The target is the bacterial phosphocarrier protein HPr: MIETKIKIINKLGLHARASAKFVSTTSRFQSHIEVIKDSQTVNGKSIMGVMMLAANKGCELTLRIEGPDEVEMEKAVVDLINNCFGEPE

The starting antibody Fv, numbered sequentially along each chain, is: VH: EVQLVQSGAEVKKPGESLKISCKGSGYDFEYYSIGWVRQMPGKGLEWMGIIWIFKDYTRYSPSFQGQVTISADKSITTAYLQWSSLKASDTAMYYCARLPTEYNPHSLHWGQGTLVTVSS VL: DIVMTQTPLSSPVTLGQPASISCRSSQSVKDMSGTTYLYWLQQRPGQPPRLLIYEASKRVSGVPDRFSGSGAGTDFTLKISRVEAEDVGVYYCMQVMRFPYTFGGGTKVEIK

Computed backbone of the complex, before any changes:
Amino acid sequence: MIETKIKIINKLGLHARASAKFVSTTSRFQSHIEVIKDSQTVNGKSIMGVMMLAANKGCELTLRIEGPDEVEMEKAVVDLINNCFGEPE
Amino acid sequence: EVQLVQSGAEVKKPGESLKISCKGSGYDFEYYSIGWVRQMPGKGLEWMGIIWIFKDYTRYSPSFQGQVTISADKSITTAYLQWSSLKASDTAMYYCARLPTEYNPHSLHWGQGTLVTVSS
Amino acid sequence: DIVMTQTPLSSPVTLGQPASISCRSSQSVKDMSGTTYLYWLQQRPGQPPRLLIYEASKRVSGVPDRFSGSGAGTDFTLKISRVEAEDVGVYYCMQVMRFPYTFGGGTKVEIK
């Protein structure tokens, strides 16, 4: 199991498009992922769950990942977040 | 329909290089990972390694690390397994397999196999 | 590495009789969400492997209902309720809980 803390850095945060990219990325892996903001935990493969976090720029998330490809999923998700979900800002 | 079509049988001598292929069709090639499995004559199955196509990540089982190279070419939807210098002990059947995802946990598809024979 | 121990090595069976194959993992193959990463494969003579059972007990579409998987934790069983001629081959359990993924040693089912 991997547990990683990461900060949202894109201007719009986890808005609808960013959340869709997040779920599209996580859904390619067999491993399970939870996304934790403050006391709220959501399924990181659920678009509705991820959007409900309403994570804005500057929010710290905890990613909890476990499964066959947990290392590769963590890399892909961290890269996505740090690349602003492919947004210019 | 999902298909994995592998390159044809190979007869090689020790020390020669080899690259065998696995062409995927009927699905979004970079959405899935591809693994390679060895079956030595009369023996069971062994995972060699896996490539996650969309990120070009590779991971090798310990006994195969440094022994083979796994790669892919997205533009022709093809994964590869290659040796720089074959040994007689590399004589085996080699399968590629498309591994499941969250949405397709039952979807494990196999290529037809490539027989590699390495002898003097 | 998770070691998968499969018994018996060979299972000669009279046509129409049941067969039972055991698989033990050296560690749990279940994750925090309760998903069990245990697969059963069939390899008929001269053919690539074929997935029969995923998540220890779930049959893939098109697999006859005479095949059933059961078990939890580290002990798993594949049963064939009435062996048919087409069931001849080698059966493997496989874990994908933790890399490197590993297979059991295989069980040869044959008609005696």

All structures here are computed, so every effect on binding is a prediction rather than a measurement.

Q: How does light-chain Tyr37Leu + Met97Phe compare with the starting design?

A: It comes out behind in the prediction, leaving the start as the running best. Neither design is placed reliably on HPr, so contacts cannot explain the difference.

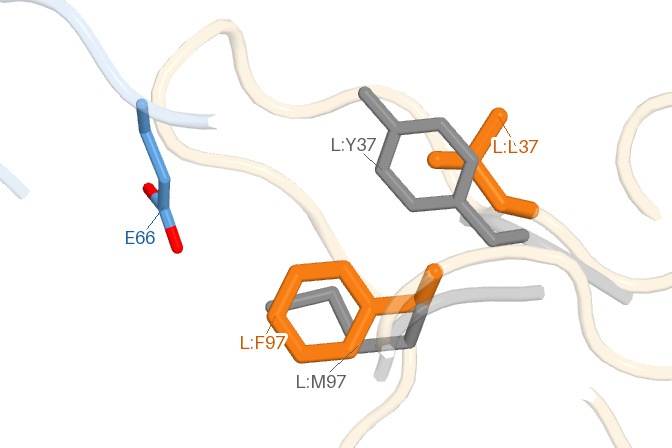
Light-chain Tyr37Leu + Met97Phe is shown with HPr Glu66, the old binder overlaid on the new pose, with old side chains gray, new ones orange and target residues blue. Here and below, any dashes link polar atoms that lie close in one sampled model; the text counts only contacts that most of the models share.

Q: What about heavy-chain Tyr57Ile + light-chain Phe99Ile?

A: This candidate also falls behind. Two aromatic loop residues become smaller and branched, but there is still no dependable binding geometry to interpret.

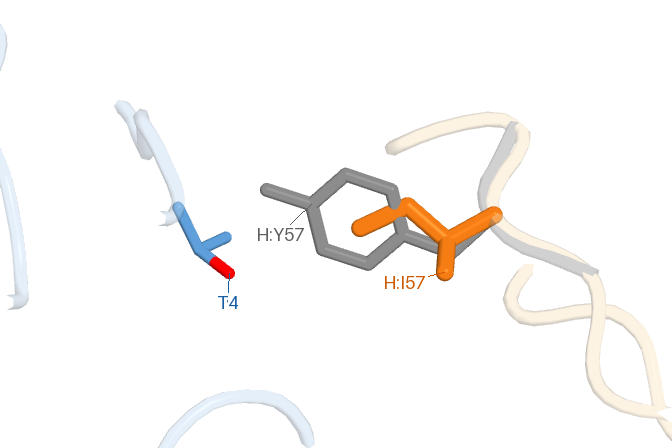
Heavy-chain Tyr57Ile appears with HPr Thr4, the old binder overlaid on the new pose.

Q: How does heavy-chain Tyr31Gln fare?

A: The prediction puts it behind. With either a ring or an amide at this CDR-H1 position, the antibody's placement is uncertain, and so is the cause.

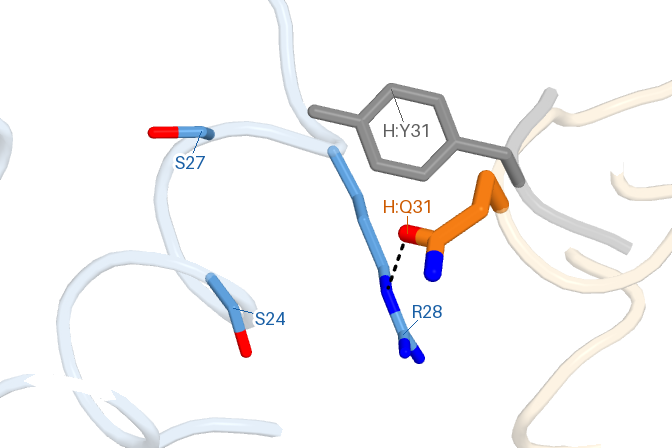
Heavy-chain Tyr31Gln is shown with HPr Ser24, Ser27 and Arg28.

Q: What follows from heavy-chain Lys55Ser + Pro100Ala?

A: The pair comes out behind. Trimming these CDR-H2 and CDR-H3 residues yields no trustworthy pose from which to read a reason.

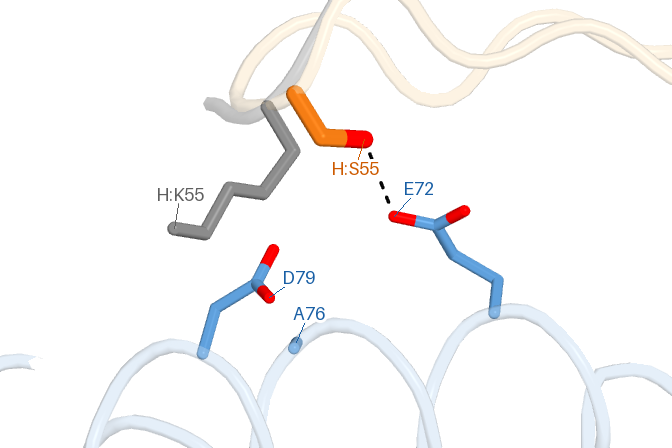
Heavy-chain Lys55Ser appears with HPr Glu72, Ala76 and Asp79.

Q: Where does heavy-chain Lys55Met + His106Asp land?

A: It comes out far ahead in the prediction and becomes the running best. The antibody now has a defined pose, with heavy-chain Met55 resting against HPr Phe29, Glu72 and Lys75. A flexible, uncharged side chain plausibly suits that ring and avoids repelling the target's lysine. Heavy-chain Asp106 in CDR-H3 makes no lasting contact with HPr but could act indirectly, so the credit belongs to the pair.

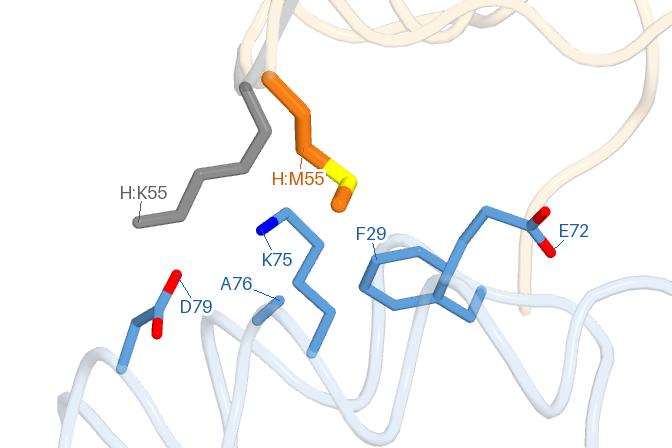
Heavy-chain Lys55Met is shown with HPr Phe29, Glu72, Lys75 and Ala76.

Q: What does light-chain Asp31Tyr + Val96Ala do?

A: It finishes behind the running best. In CDR-L1, tyrosine keeps the contact with HPr Glu66 and adds Gly67, while in CDR-L3 alanine only grazes the target's Pro68, which valine packs against. Heavy-chain Glu102 and Tyr103 also lose hydrogen bonds to HPr Ser27, although heavy-chain Tyr31 gains one. The losses may outweigh the gains.

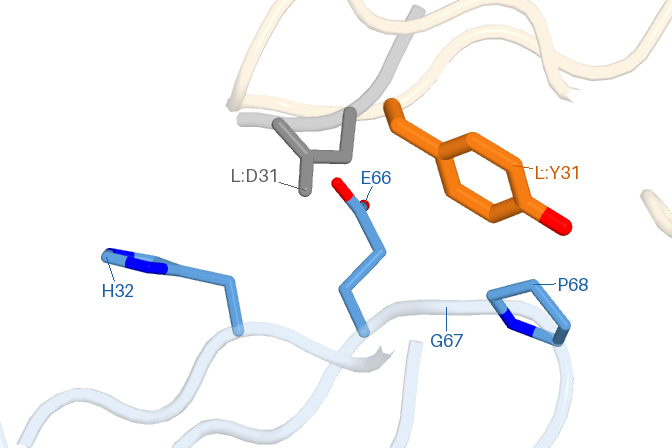
Light-chain Asp31Tyr appears with HPr His32, Glu66, Gly67 and Pro68.

Q: How does heavy-chain Phe54Leu + Glu102Asp + light-chain Arg98Leu compare?

A: This candidate comes out far behind, with no reliable pose. In the running best, heavy-chain Phe54 lies against HPr Arg28 and Phe29, heavy-chain Glu102 forms a salt bridge with HPr Lys45, and light-chain Arg98 forms another with HPr Glu70. Disturbing all three leaves no way to assign blame.

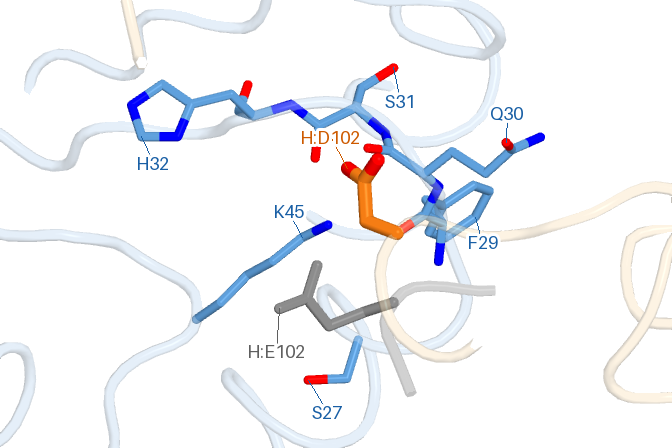
Heavy-chain Glu102Asp is overlaid on the earlier pose, with HPr Ser27, His32 and Lys45.

Q: What is the outcome of heavy-chain Tyr31Asp + Thr101Leu + light-chain Met97Phe?

A: It comes out ahead in the prediction, and all three mutations carry forward. Heavy-chain Asp31 forms a salt bridge with HPr Arg28, where tyrosine offers only packing. In CDR-H3, leucine keeps threonine's contact with that arginine and also reaches HPr Phe29. Light-chain Phe97 gives up methionine's contact with HPr Glu66 and just brushes Gly67 and Pro68. Charge pairing and added nonpolar contact are plausible reasons, though neither is isolated.

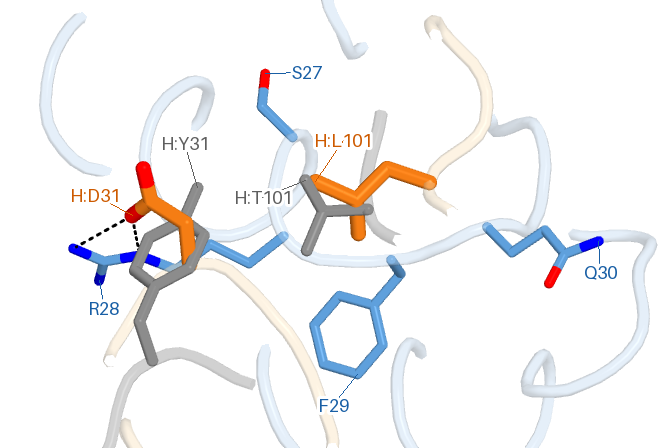
Heavy-chain Tyr31Asp + Thr101Leu is shown with HPr Ser27, Arg28, Phe29 and Gln30.

Q: What happens with heavy-chain Phe54Lys + light-chain Val96Ser + Arg98Ser?

A: The prediction places it far behind, and the pose becomes uncertain. The two light-chain residues hardly touch HPr in the running best, whereas heavy-chain Phe54 sits against the target's Thr25, Arg28, Phe29 and Ala76. Replacing that ring with a positive charge beside an arginine is the likeliest cost.

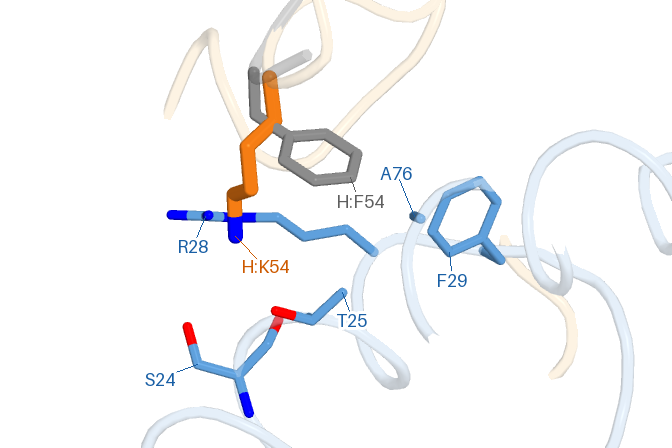
Heavy-chain Phe54Lys is overlaid on the earlier pose, with HPr Thr25, Arg28, Phe29 and Ala76.

Q: How does heavy-chain Met55Ile fare alone?

A: It comes out behind. Isoleucine still meets HPr Phe29 and Ala76 but trades Lys75 for Glu72, and neighboring heavy-chain Phe54 loses contact with HPr Phe29. Both side chains are nonpolar, which suggests that methionine's unbranched shape matters.

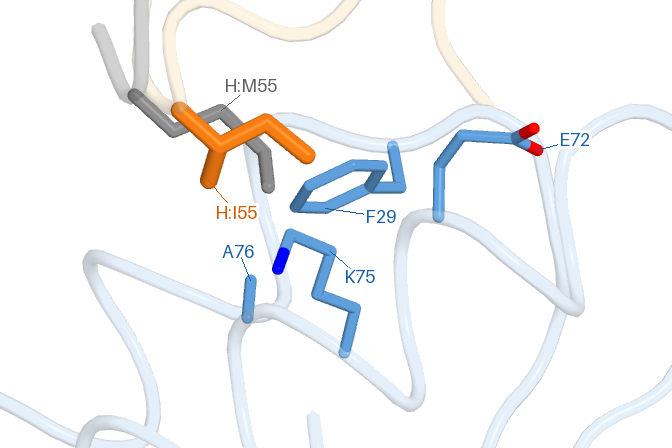
Heavy-chain Met55Ile appears with HPr Phe29, Glu72, Lys75 and Ala76.

Q: Where does heavy-chain Glu102Leu + light-chain Asp31Leu + Phe97Tyr land?

A: It comes out about level in the prediction, so the running best stays. Heavy-chain Leu102 still packs against HPr Gln30, His32 and Lys45, but loses the hydrogen bond to the histidine and the salt bridge to the lysine. Light-chain Leu31 removes a negative charge near HPr Glu66, to which light-chain Ser33 now hydrogen-bonds, while light-chain Tyr97 only skims HPr Pro68. Gains on one chain may offset losses on the other.

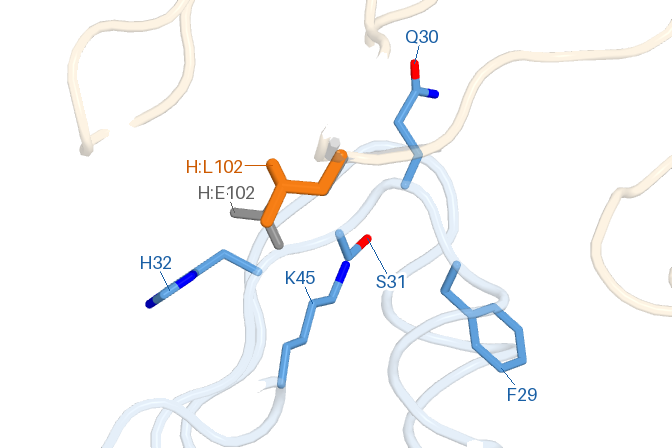
Heavy-chain Glu102Leu is shown with HPr Gln30, His32 and Lys45.

Q: What does heavy-chain Asp31His + Trp52Tyr do?

A: The pair falls far behind. Histidine touches HPr Arg28 without aspartate's salt bridge, and heavy-chain Phe54 loses HPr Thr25. In CDR-H2, tyrosine meets the same target residues as tryptophan (Phe29, Asp69 and Glu72) with a smaller ring. Both the lost charge pair and the reduced surface could contribute.

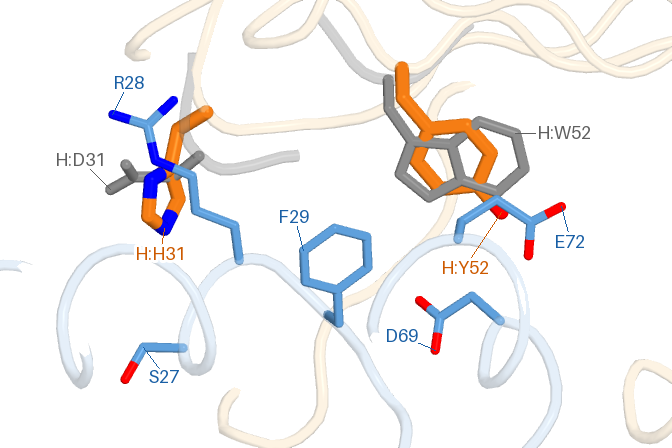
Heavy-chain Asp31His + Trp52Tyr appears with HPr Arg28, Phe29, Asp69 and Glu72.

Q: How does light-chain Tyr101Trp compare?

A: This mutation comes out ahead in the prediction and joins the running best. The CDR-L3 residue gives up a hydrogen bond to the backbone of HPr Pro68 but still rests against that proline, as light-chain Val96 now does too. Broader nonpolar packing seems to be worth more here than the hydrogen bond.

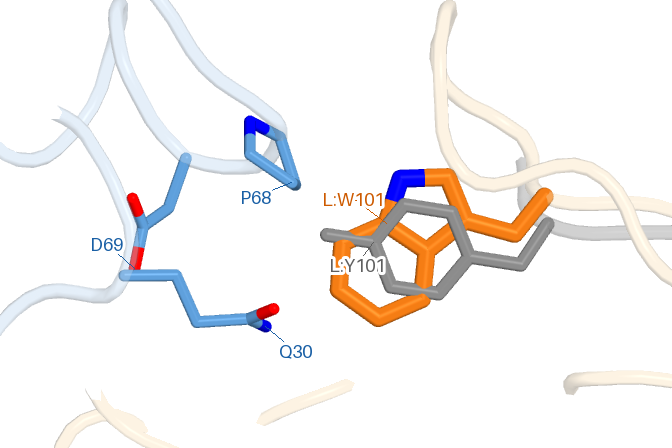
Light-chain Tyr101Trp is shown with HPr Gln30, Pro68 and Asp69.

Q: What follows from heavy-chain Phe54His + Glu102Tyr?

A: It ends up far behind. The smaller, more polar histidine keeps HPr Arg28 and Phe29 but loses Thr25 and Ala76. Tyrosine merely leans on HPr Lys45, without glutamate's salt bridge or its hydrogen bonds to the target's His32 and Phe29 backbone. New light-chain contacts with HPr His32 and Arg64 apparently fail to compensate.

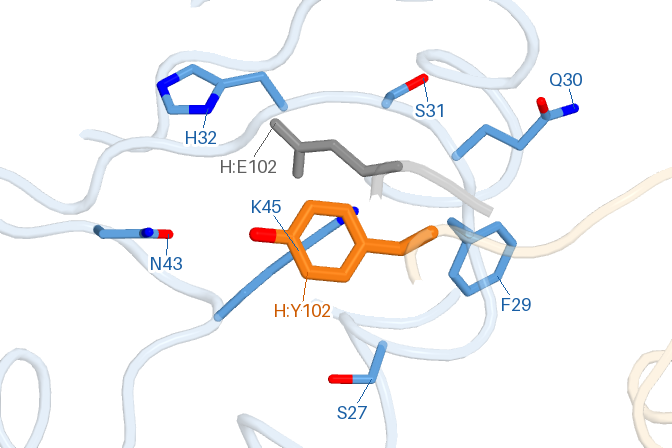
Heavy-chain Glu102Tyr appears with HPr Phe29, Gln30, His32 and Lys45.

Q: What about heavy-chain Leu101His + Glu102Trp + light-chain Trp101Tyr?

A: In the prediction it comes out far behind. Heavy-chain His101 misses HPr Phe29, and heavy-chain Trp102, though bonded to the backbone of HPr Ser27, loses the target's His32 and the Lys45 salt bridge. The light-chain mutation restores the hydrogen bond to HPr Pro68 but undoes a favorable substitution, so all three may contribute.

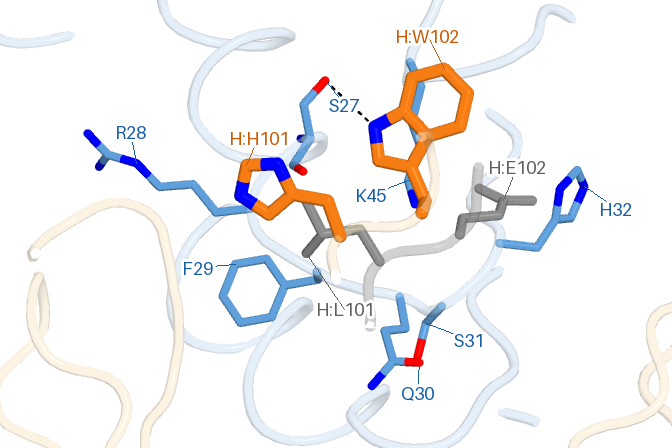
Heavy-chain Leu101His + Glu102Trp is shown with HPr Ser27, Arg28, Phe29, His32 and Lys45.

Q: How does heavy-chain Leu101Trp + Glu102Trp fare?

A: It trails far behind and has no dependable placement. In the running best, these CDR-H3 residues fit against HPr Arg28, Phe29, Gln30, His32 and Lys45. Adjacent tryptophans are probably too bulky for that fit.

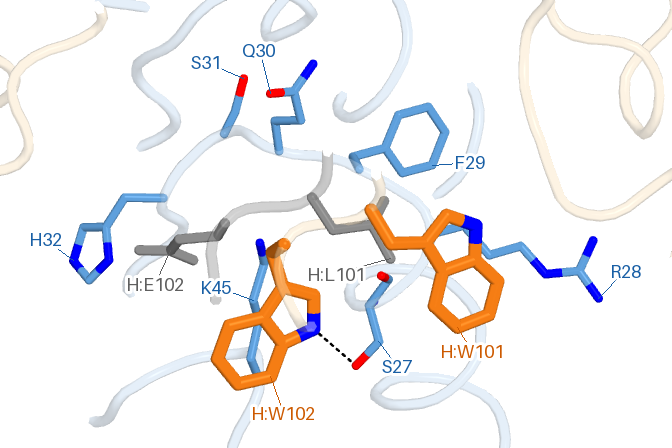
Heavy-chain Leu101Trp + Glu102Trp is overlaid on the earlier pose, with HPr Arg28, Phe29, His32 and Lys45.

Q: What happens with heavy-chain Leu99Tyr + Leu101Val?

A: This candidate comes out far behind in the prediction. Heavy-chain position 99 only grazes HPr Gln30 either way, while the shorter valine keeps HPr Arg28 but misses Phe29. Heavy-chain Glu102 also loses HPr Gln30 and His32, suggesting that one or both mutations shift the loop.

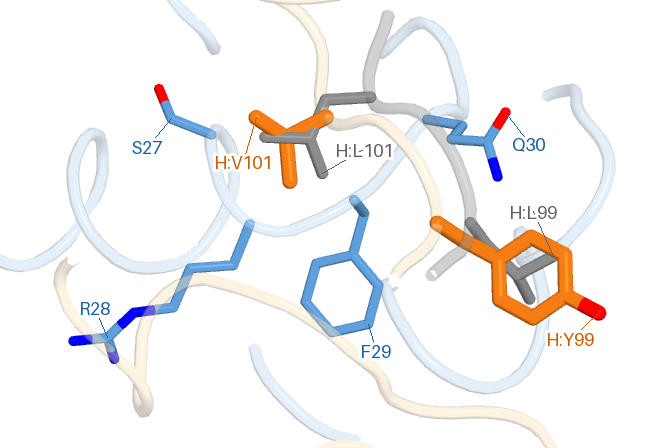
Heavy-chain Leu99Tyr + Leu101Val appears with HPr Arg28, Phe29 and Gln30.

The overall best, far ahead of the start in the prediction, carries heavy-chain Tyr31Asp + Lys55Met + Thr101Leu + His106Asp and light-chain Met97Phe + Tyr101Trp: VH: EVQLVQSGAEVKKPGESLKISCKGSGYDFEDYSIGWVRQMPGKGLEWMGIIWIFMDYTRYSPSFQGQVTISADKSITTAYLQWSSLKASDTAMYYCARLPLEYNPDSLHWGQGTLVTVSS VL: DIVMTQTPLSSPVTLGQPASISCRSSQSVKDMSGTTYLYWLQQRPGQPPRLLIYEASKRVSGVPDRFSGSGAGTDFTLKISRVEAEDVGVYYCMQVFRFPWTFGGGTKVEIK

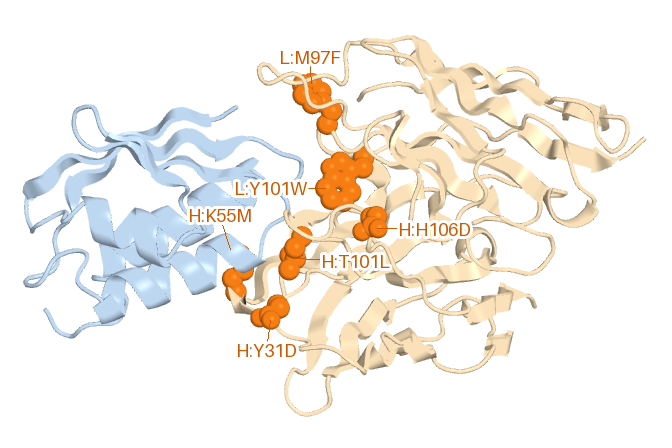
The whole complex shows HPr in pale blue and the antibody in pale orange, with side chains that differ from the start as orange spheres.

The predictions favor a nonpolar cluster around HPr Phe29, built from aromatic heavy-chain Trp52 and Phe54, flexible Met55 and a leucine at 101. Matching charges border it: heavy-chain Asp31 with HPr Arg28, heavy-chain Glu102 with HPr Lys45, and the unvaried heavy-chain Arg59 with HPr Glu72. Light-chain Trp101, Val96 and Tyr37 supply rings and nonpolar surface against HPr Pro68.

Single mutations support methionine over isoleucine at heavy-chain 55 and tryptophan over tyrosine at light-chain 101; the other preferences are inferred from combined changes. On the heavy chain, the predictions disfavor candidates with a smaller or polar residue at 54, no acid at 31, valine, histidine or tryptophan at 101, or aspartate or a large ring at 102. Leucine at heavy-chain 102 is tolerated alongside light-chain changes, so fit there may matter as much as charge.